Target, a nucleotidyltransferase domain-containing protein from Demequina sp. PMTSA13: MEHVILFGSWASRVAGVEGAFPADVDVLLVGSPNRLDAFDVAEELGDRLGREVQVTVMTQAQWNASEDGFVRDIKAKPFLEVA

Starting design, an 82-residue helical minibinder: MSKLKIYMGIYLGILATTEDTKEILEIIDGMIEASKKYGGGNPELFKVLEEQKKFVKKNPDKEGKQYEVMRNIAKVMKEVYQ

In silico complex, binder last:
Amino acid sequence: MEHVILFGSWASRVAGVEGAFPADVDVLLVGSPNRLDAFDVAEELGDRLGREVQVTVMTQAQWNASEDGFVRDIKAKPFLEVA
Amino acid sequence: MSKLKIYMGIYLGILATTEDTKEILEIIDGMIEASKKYGGGNPELFKVLEEQKKFVKKNPDKEGKQYEVMRNIAKVMKEVYQ
């Protein structure tokens, strides 16, 4: 199972929490993406559109794990599955 | 993970950072290009992208239009490419 998840301050804003538009875009790819492709696309699109795109990759098992502090922090706040 | 999902996910992330109509249209055009290159000719994805482009052009000053676009595209991505 593969997912693309938006998290961080952008997800809060999409969920109706107001704030300034941050310059950074946080994208989580769950599954088995080609990492070079993921980072290359992030750099390409970030450069083209004037954004710093930060991509994090993890497995489905890591995303499901309740013991992972990073995963727990994301799930404790608004996040959005967009693919 | 397909290259299409990577492009679409990152485009949608950037879409959430802007309310500028010109930039939103540029992002949708980028998604259309990615759909043509990597989408396998899927008509449902192409259709929703064109519909969102029309929606934005007809509603250039609508508050939150980028979030409506984002939700509509994400729905099709999940239905077609799950």

The site on the target included a helical face running from Asp37 to Leu49, the loop residue Arg51, and strand residues such as Val25 and Val53. It extended to helical Trp10, Arg13 and Val14 and to the C-terminal strand, Leu80 to Ala83. Helix 1 of the binder lay along the helical face, helix 2 approached target Leu49 and Arg51, and helix 4 met target Val14 and the C-terminal strand.

All structures and outcomes described here were computed, and none was measured. Each mutant was made from, and compared with, the current lead, which was initially the starting design. Replacements always refer to the binder.

The mutant Y7W+I10L+A16V ranked lower than the starting design and was not kept. Binder Trp7 still rested against target Val41, Glu44 and Leu45, but lacked the hydrogen bond that tyrosine had made to Glu44. Binder Leu10 reached target Val27 and Val55 while leaving Val53, and binder Val16 settled against target Trp10. The missing hydrogen bond or the altered fit at position 10 may have mattered, but their effects could not be separated.

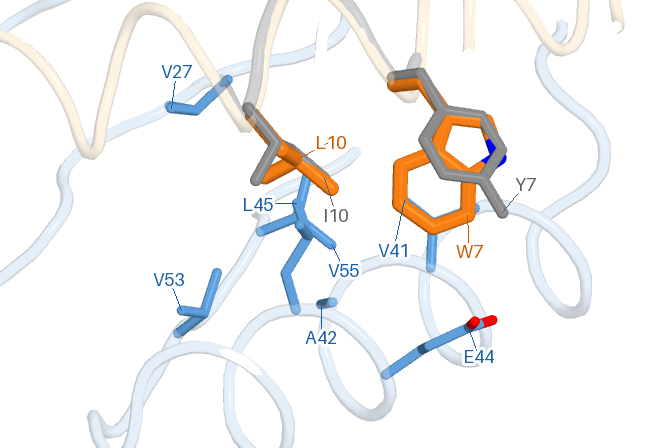
I10L and Y7W near target Val41, Glu44, Leu45 and Val53, with old side chains in gray, new ones in orange and target residues in blue. Here and below, any dashes link polar atoms that lie close in one sampled model; the text goes by what most predictions agree on, which may be fewer bonds.

L15V+Q66E+K78R was predicted to be neutral, leaving the lead unchanged. Binder position 15 had no stable contact with the target as either leucine or valine. Binder Glu66 met target Phe21, which glutamine had only grazed, and binder Arg78 reproduced the contacts of lysine with target Glu81 and Ala83.

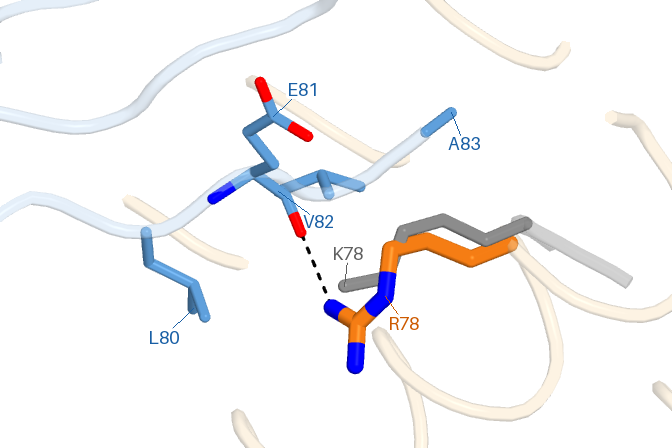
K78R beside target Leu80, Glu81, Val82 and Ala83.

I27L ranked level with the current lead and was not adopted. Both isomers lay against target Leu49 from binder helix 2, suggesting that this hydrophobic contact was insensitive to where the side chain branched.

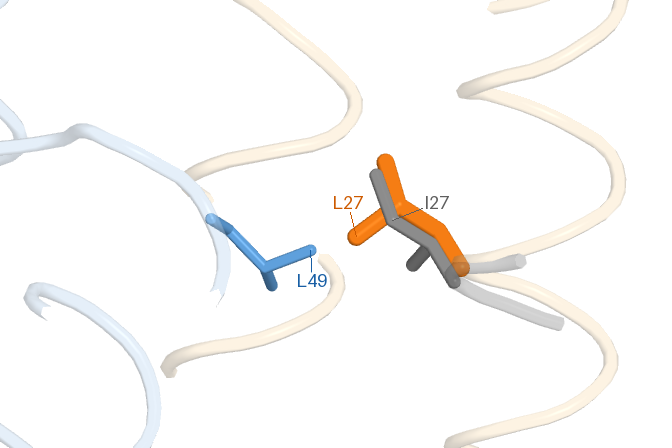
I27L next to target Leu49.

On its own, K78R was expected neither to help nor to hurt, and Lys78 stayed. Arginine preserved the positive charge in binder helix 4, the hydrogen bond to the backbone of target Glu81, and the contacts with Glu81 and Ala83.

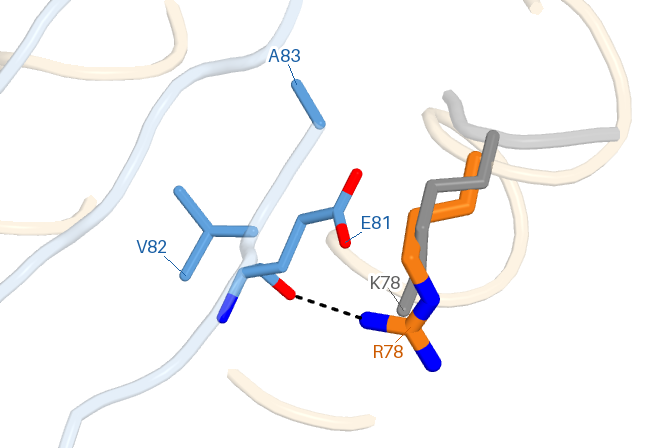
K78R with target Glu81, Val82 and Ala83.

K5E+E19D+F46L was also predicted to be neutral and was set aside. Binder position 5 only skimmed the target's N-terminal region with either charge. The shorter Asp19 kept the binder loop against target Phe21, and position 46, in binder helix 3, remained away from the interface. Elsewhere, binder Met70 and Met77 lost contact with target Leu80 and Ala83, respectively, at no evident net cost.

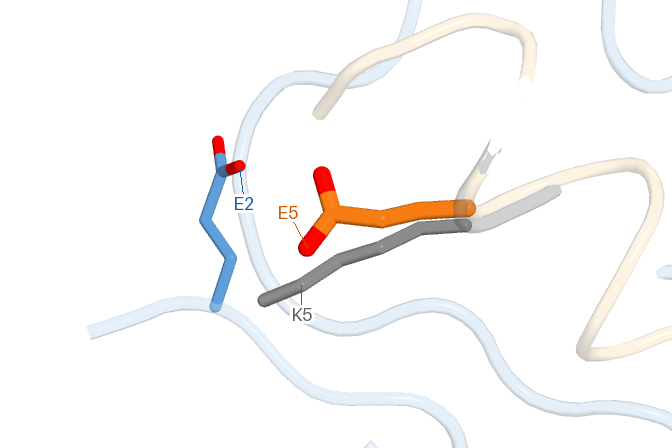
K5E near target Glu2.

The single replacement I14R was predicted to weaken binding greatly and was rejected. Ile14, in binder helix 1, had nestled among target Leu45, Leu49, Val53 and Arg51. Arginine formed hydrogen bonds to the backbone of target Leu49 and Arg51, but gave up Leu45 and Val53 and brought its positive charge close to that of Arg51. Binder Ile27 also lost target Leu49. The new hydrogen bonds probably could not compensate for the lost hydrophobic packing and the charge repulsion.

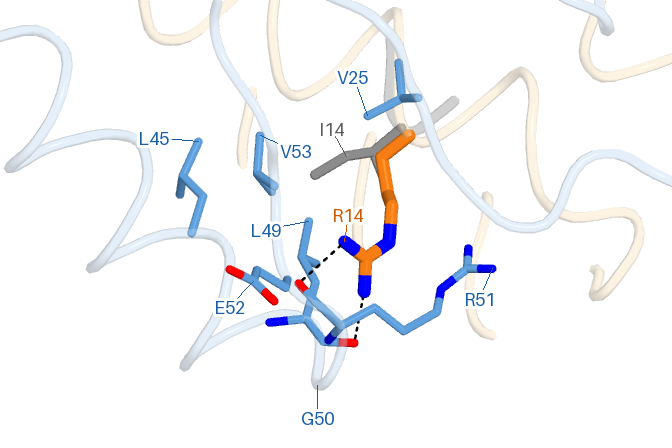
I14R among target Val25, Leu45, Leu49, Arg51 and Val53.

K3I left the ranking essentially unchanged and was not carried forward. Near the start of binder helix 1, a salt bridge to target Asp37 was exchanged for a nonpolar contact with target Val41. Either the two interactions were of similar value, or neither contributed much.

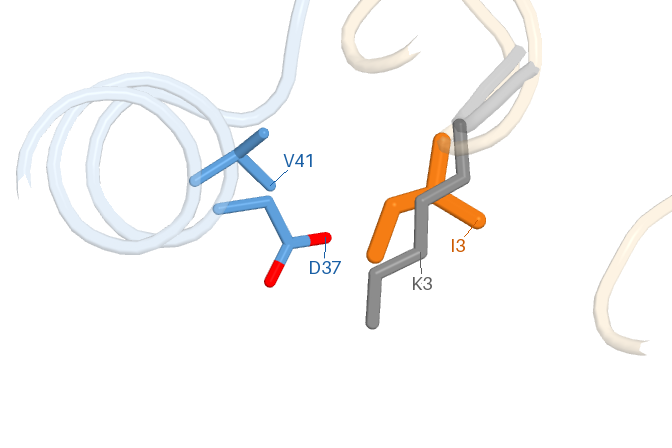
K3I beside target Asp37 and Val41.

K78L was expected to bind about as well as the current lead, which was retained. Binder Leu78 could not make the side-chain hydrogen bond to the backbone of target Glu81, but it lay along Glu81, Val82 and Ala83. Together with K78R, this suggested that the position accepted a long side chain whether charged or not.

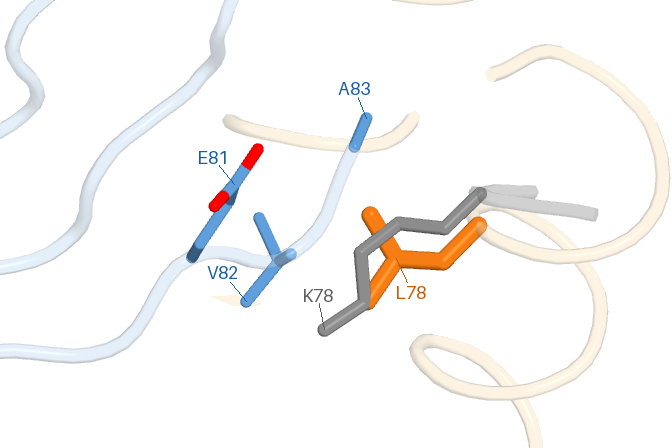
K78L along target Glu81, Val82 and Ala83.

For I10T+I14F+A74V, the predicted effect was neutral, and the lead did not change. The smaller binder Thr10 kept target Leu45 and Val53 but no longer reached Val41 or Ala42. Binder Phe14 retained all the partners of isoleucine and added target Val25, while binder Val74 touched target Leu80 as well as Val82. Gains may have offset losses. In this combination, at least, position 14 accommodated a larger side chain that remained hydrophobic.

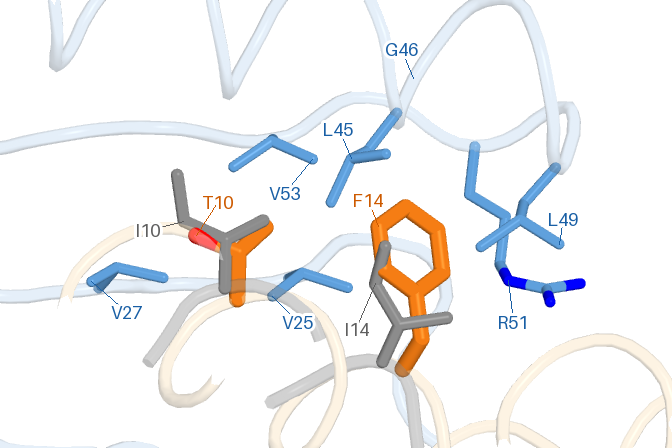
I14F and I10T near target Val25, Leu45, Leu49, Arg51 and Val53.

The charge reversal E23R ranked about the same as the current lead and was not kept. Glu23, in binder helix 2, had formed a salt bridge with target Arg51. Arginine put a like charge there instead, but leaned against target Leu49 and donated a hydrogen bond to its backbone, while binder Thr17 gained contacts with Arg51. Unlike I14R, this replacement removed no hydrophobic packing, which may explain why it was tolerated.

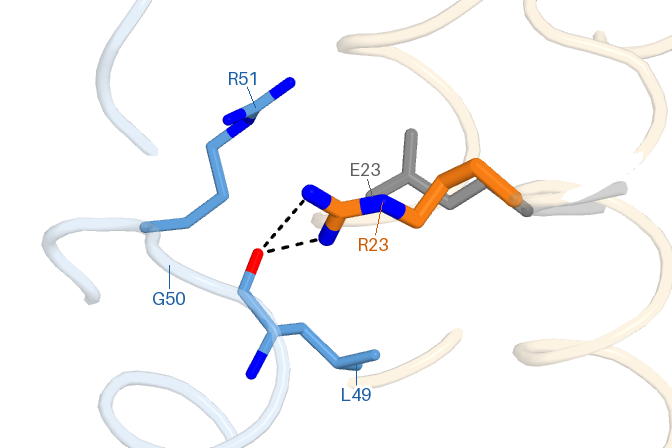
E23R beside target Leu49, Gly50 and Arg51.

Y67F was predicted to be neutral, so Tyr67 remained in binder helix 4. Removing the hydroxyl abolished a hydrogen bond to target Arg13, while the ring stayed against target Val14. That hydrogen bond apparently contributed little.

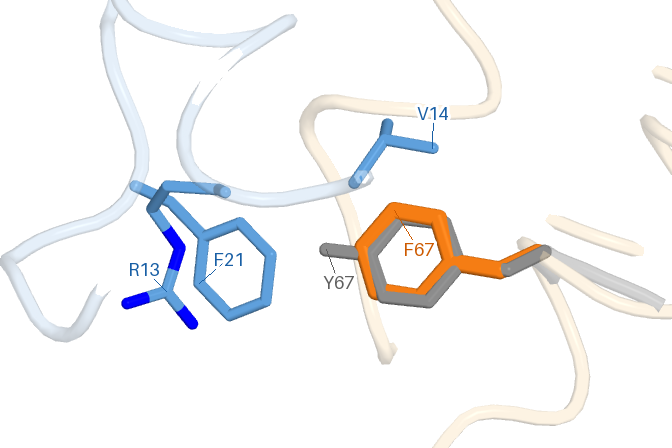
Y67F with target Arg13, Val14 and Phe21.

L15V+E19D+R71F was predicted to strengthen binding and became the current lead. Arg71, in binder helix 4, had made no lasting contact, whereas phenylalanine engaged a hydrophobic patch formed by target Trp10, Val14 and Leu80. Binder Val15 stayed off the interface, and Asp19 still touched target Phe21. Binder Ile14, Ala74 and Met77 also picked up target Val25, Leu80 and Val82, respectively. The aromatic contact offered a plausible explanation, since L15V and E19D had each appeared in neutral mutants, but R71F was never tested alone.

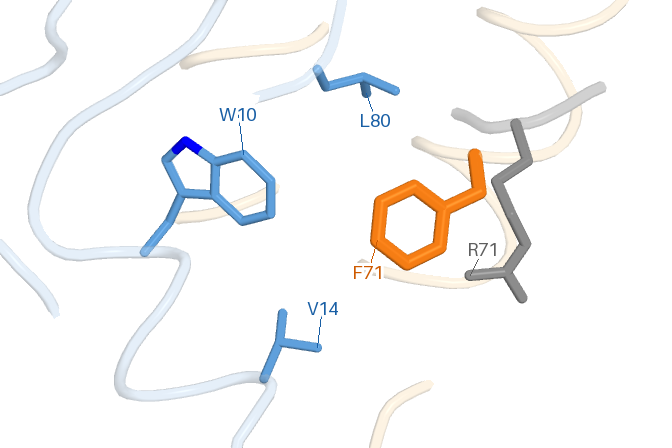
R71F among target Trp10, Val14 and Leu80.

Relative to this new lead, Y7F+I10M+F71W was expected to be a much weaker binder and was discarded. Binder Phe7 kept the nonpolar contacts of tyrosine but lost the hydrogen bond to target Glu44. Binder Met10 extended to target Val27 and Val55, and the bulkier Trp71 held only target Leu80, losing Trp10 and Val14. No single replacement could be blamed. As in Y7W+I10L+A16V, however, a lower rank accompanied both loss of the Tyr7 hydroxyl and a deeper reach from position 10.

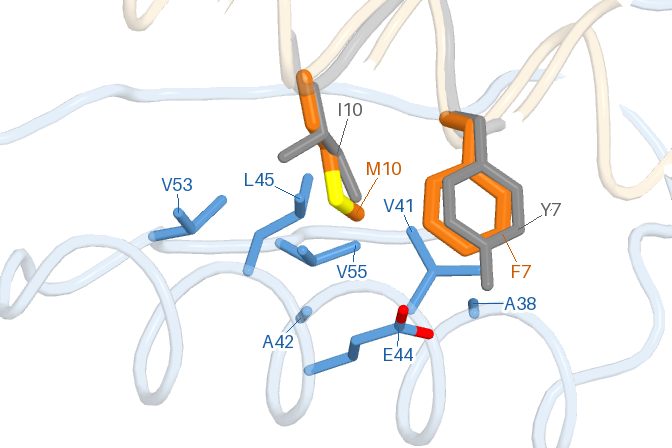
I10M and Y7F near target Val41, Glu44, Leu45, Val53 and Val55.

K3R+T17Y+E23M was predicted to be deleterious and was not adopted. Binder Arg3 maintained the salt bridge to target Asp37. Binder Tyr17 spread across target Trp10, Phe21, Pro22 and Val25 and hydrogen-bonded to the backbone of Ser9 and Trp10, now bonding to target Arg51 through the main chain. Binder Met23 traded the Arg51 salt bridge for contact with target Leu49, and binder Lys78 lost a backbone hydrogen bond with target Val82. Because E23R had given up the same salt bridge harmlessly, the contacts did not clearly explain the decline.

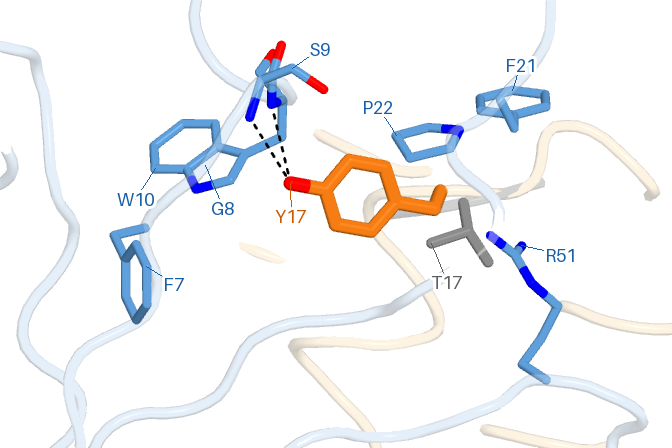
T17Y near target Ser9, Trp10, Phe21, Pro22 and Arg51.

K5R+F71H+A74G ranked on a par with the current lead, which stayed in place. Binder Lys5 had rested against target Ala83 in the lead, whereas arginine formed a salt bridge with target Glu2 and a hydrogen bond to its backbone. Binder His71 disengaged from the hydrophobic patch, and Gly74 only brushed the target's C-terminal strand. New contacts near the binder's N-terminus may have balanced these losses, or Phe71 may have mattered less than its contacts implied.

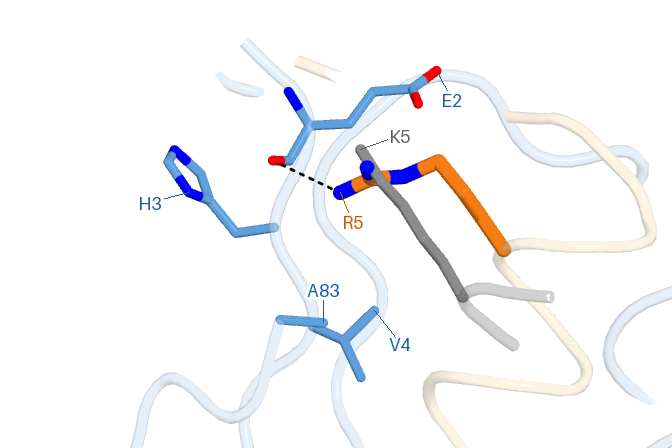
K5R with target Glu2, His3, Val4 and Ala83.

A74S was expected to have no appreciable effect and was not retained. Serine, in binder helix 4, added a hydrogen bond to the backbone of target Val82 but no longer touched Leu80, and binder Phe71 lost target Trp10. The polar gain seemed at most to offset the reduced packing.

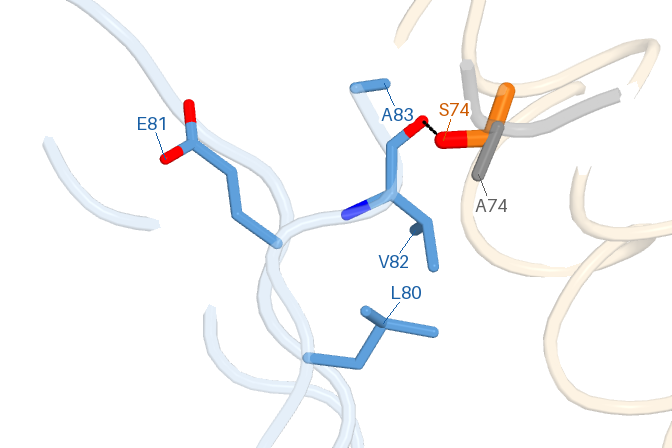
A74S beside target Leu80, Glu81, Val82 and Ala83.

K5L was predicted to be beneficial and became the current lead. In binder helix 1, leucine lay against target Ala83 just as lysine had, so no new partner accounted for the gain. A nonpolar side chain may have suited the alanine methyl group better, and would be cheaper to shield from water than a charged one. This was consistent with the neutral mutants carrying glutamate or arginine here, although both contained other replacements.

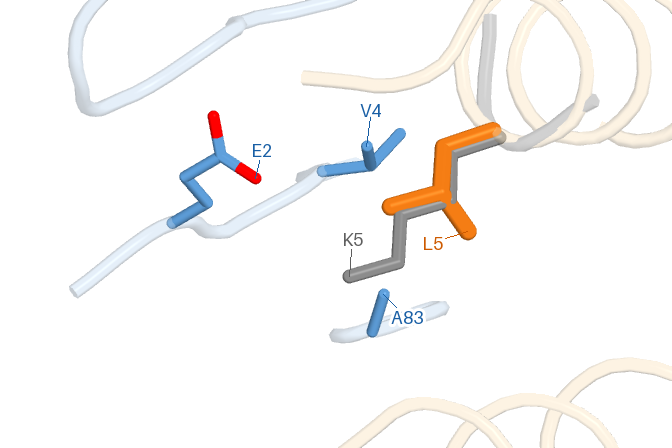
K5L near target Glu2, Val4 and Ala83.

The best design overall therefore carried K5L+L15V+E19D+R71F. It ranked higher than the starting design, and its interface was predicted with confidence.

Final design: MSKLLIYMGIYLGIVATTDDTKEILEIIDGMIEASKKYGGGNPELFKVLEEQKKFVKKNPDKEGKQYEVMFNIAKVMKEVYQ

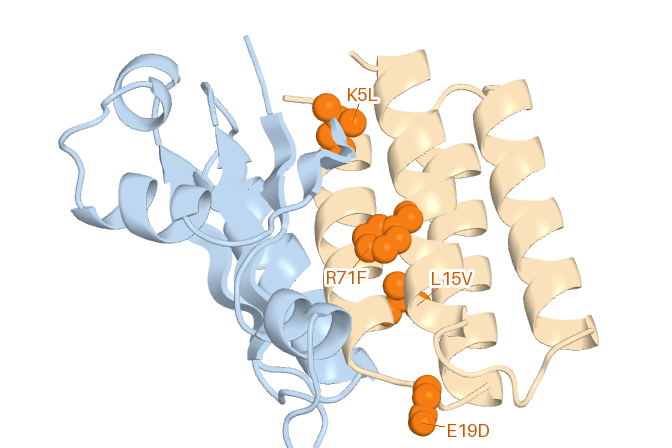
The final complex, with the target in pale blue, the binder in pale orange and side chains that differ from the starting design as orange spheres.

Taken together, the predictions favored a largely hydrophobic interface carried by binder helix 1, with Ile6, Tyr7, Ile10, Tyr11 and Ile14 covering the target surface around Val41, Leu45, Leu49 and Val53. Position 14 gave the clearest requirement, a substantial nonpolar side chain such as isoleucine or possibly phenylalanine. The results also supported keeping Tyr7, with its hydrogen bond to target Glu44, and Ile10, although neither was varied alone. Binder Ile6 and Tyr11 were never varied, so their roles rested on modelled contacts only.

Beyond this core, the predictions favored leucine at binder position 5, against target Ala83, and more tentatively phenylalanine at position 71, against target Trp10 and Leu80. Small residues sufficed at binder position 74, and positions 3, 23, 27, 67 and 78 each tolerated replacement, often despite losing a salt bridge or hydrogen bond. The main thing to avoid was a positive charge at binder position 14, in the hydrophobic pocket beside target Arg51. Combinations that removed the Tyr7 hydroxyl while placing leucine or methionine at position 10 were also disfavored, as was the one carrying tyrosine at position 17, despite the additional contacts they made.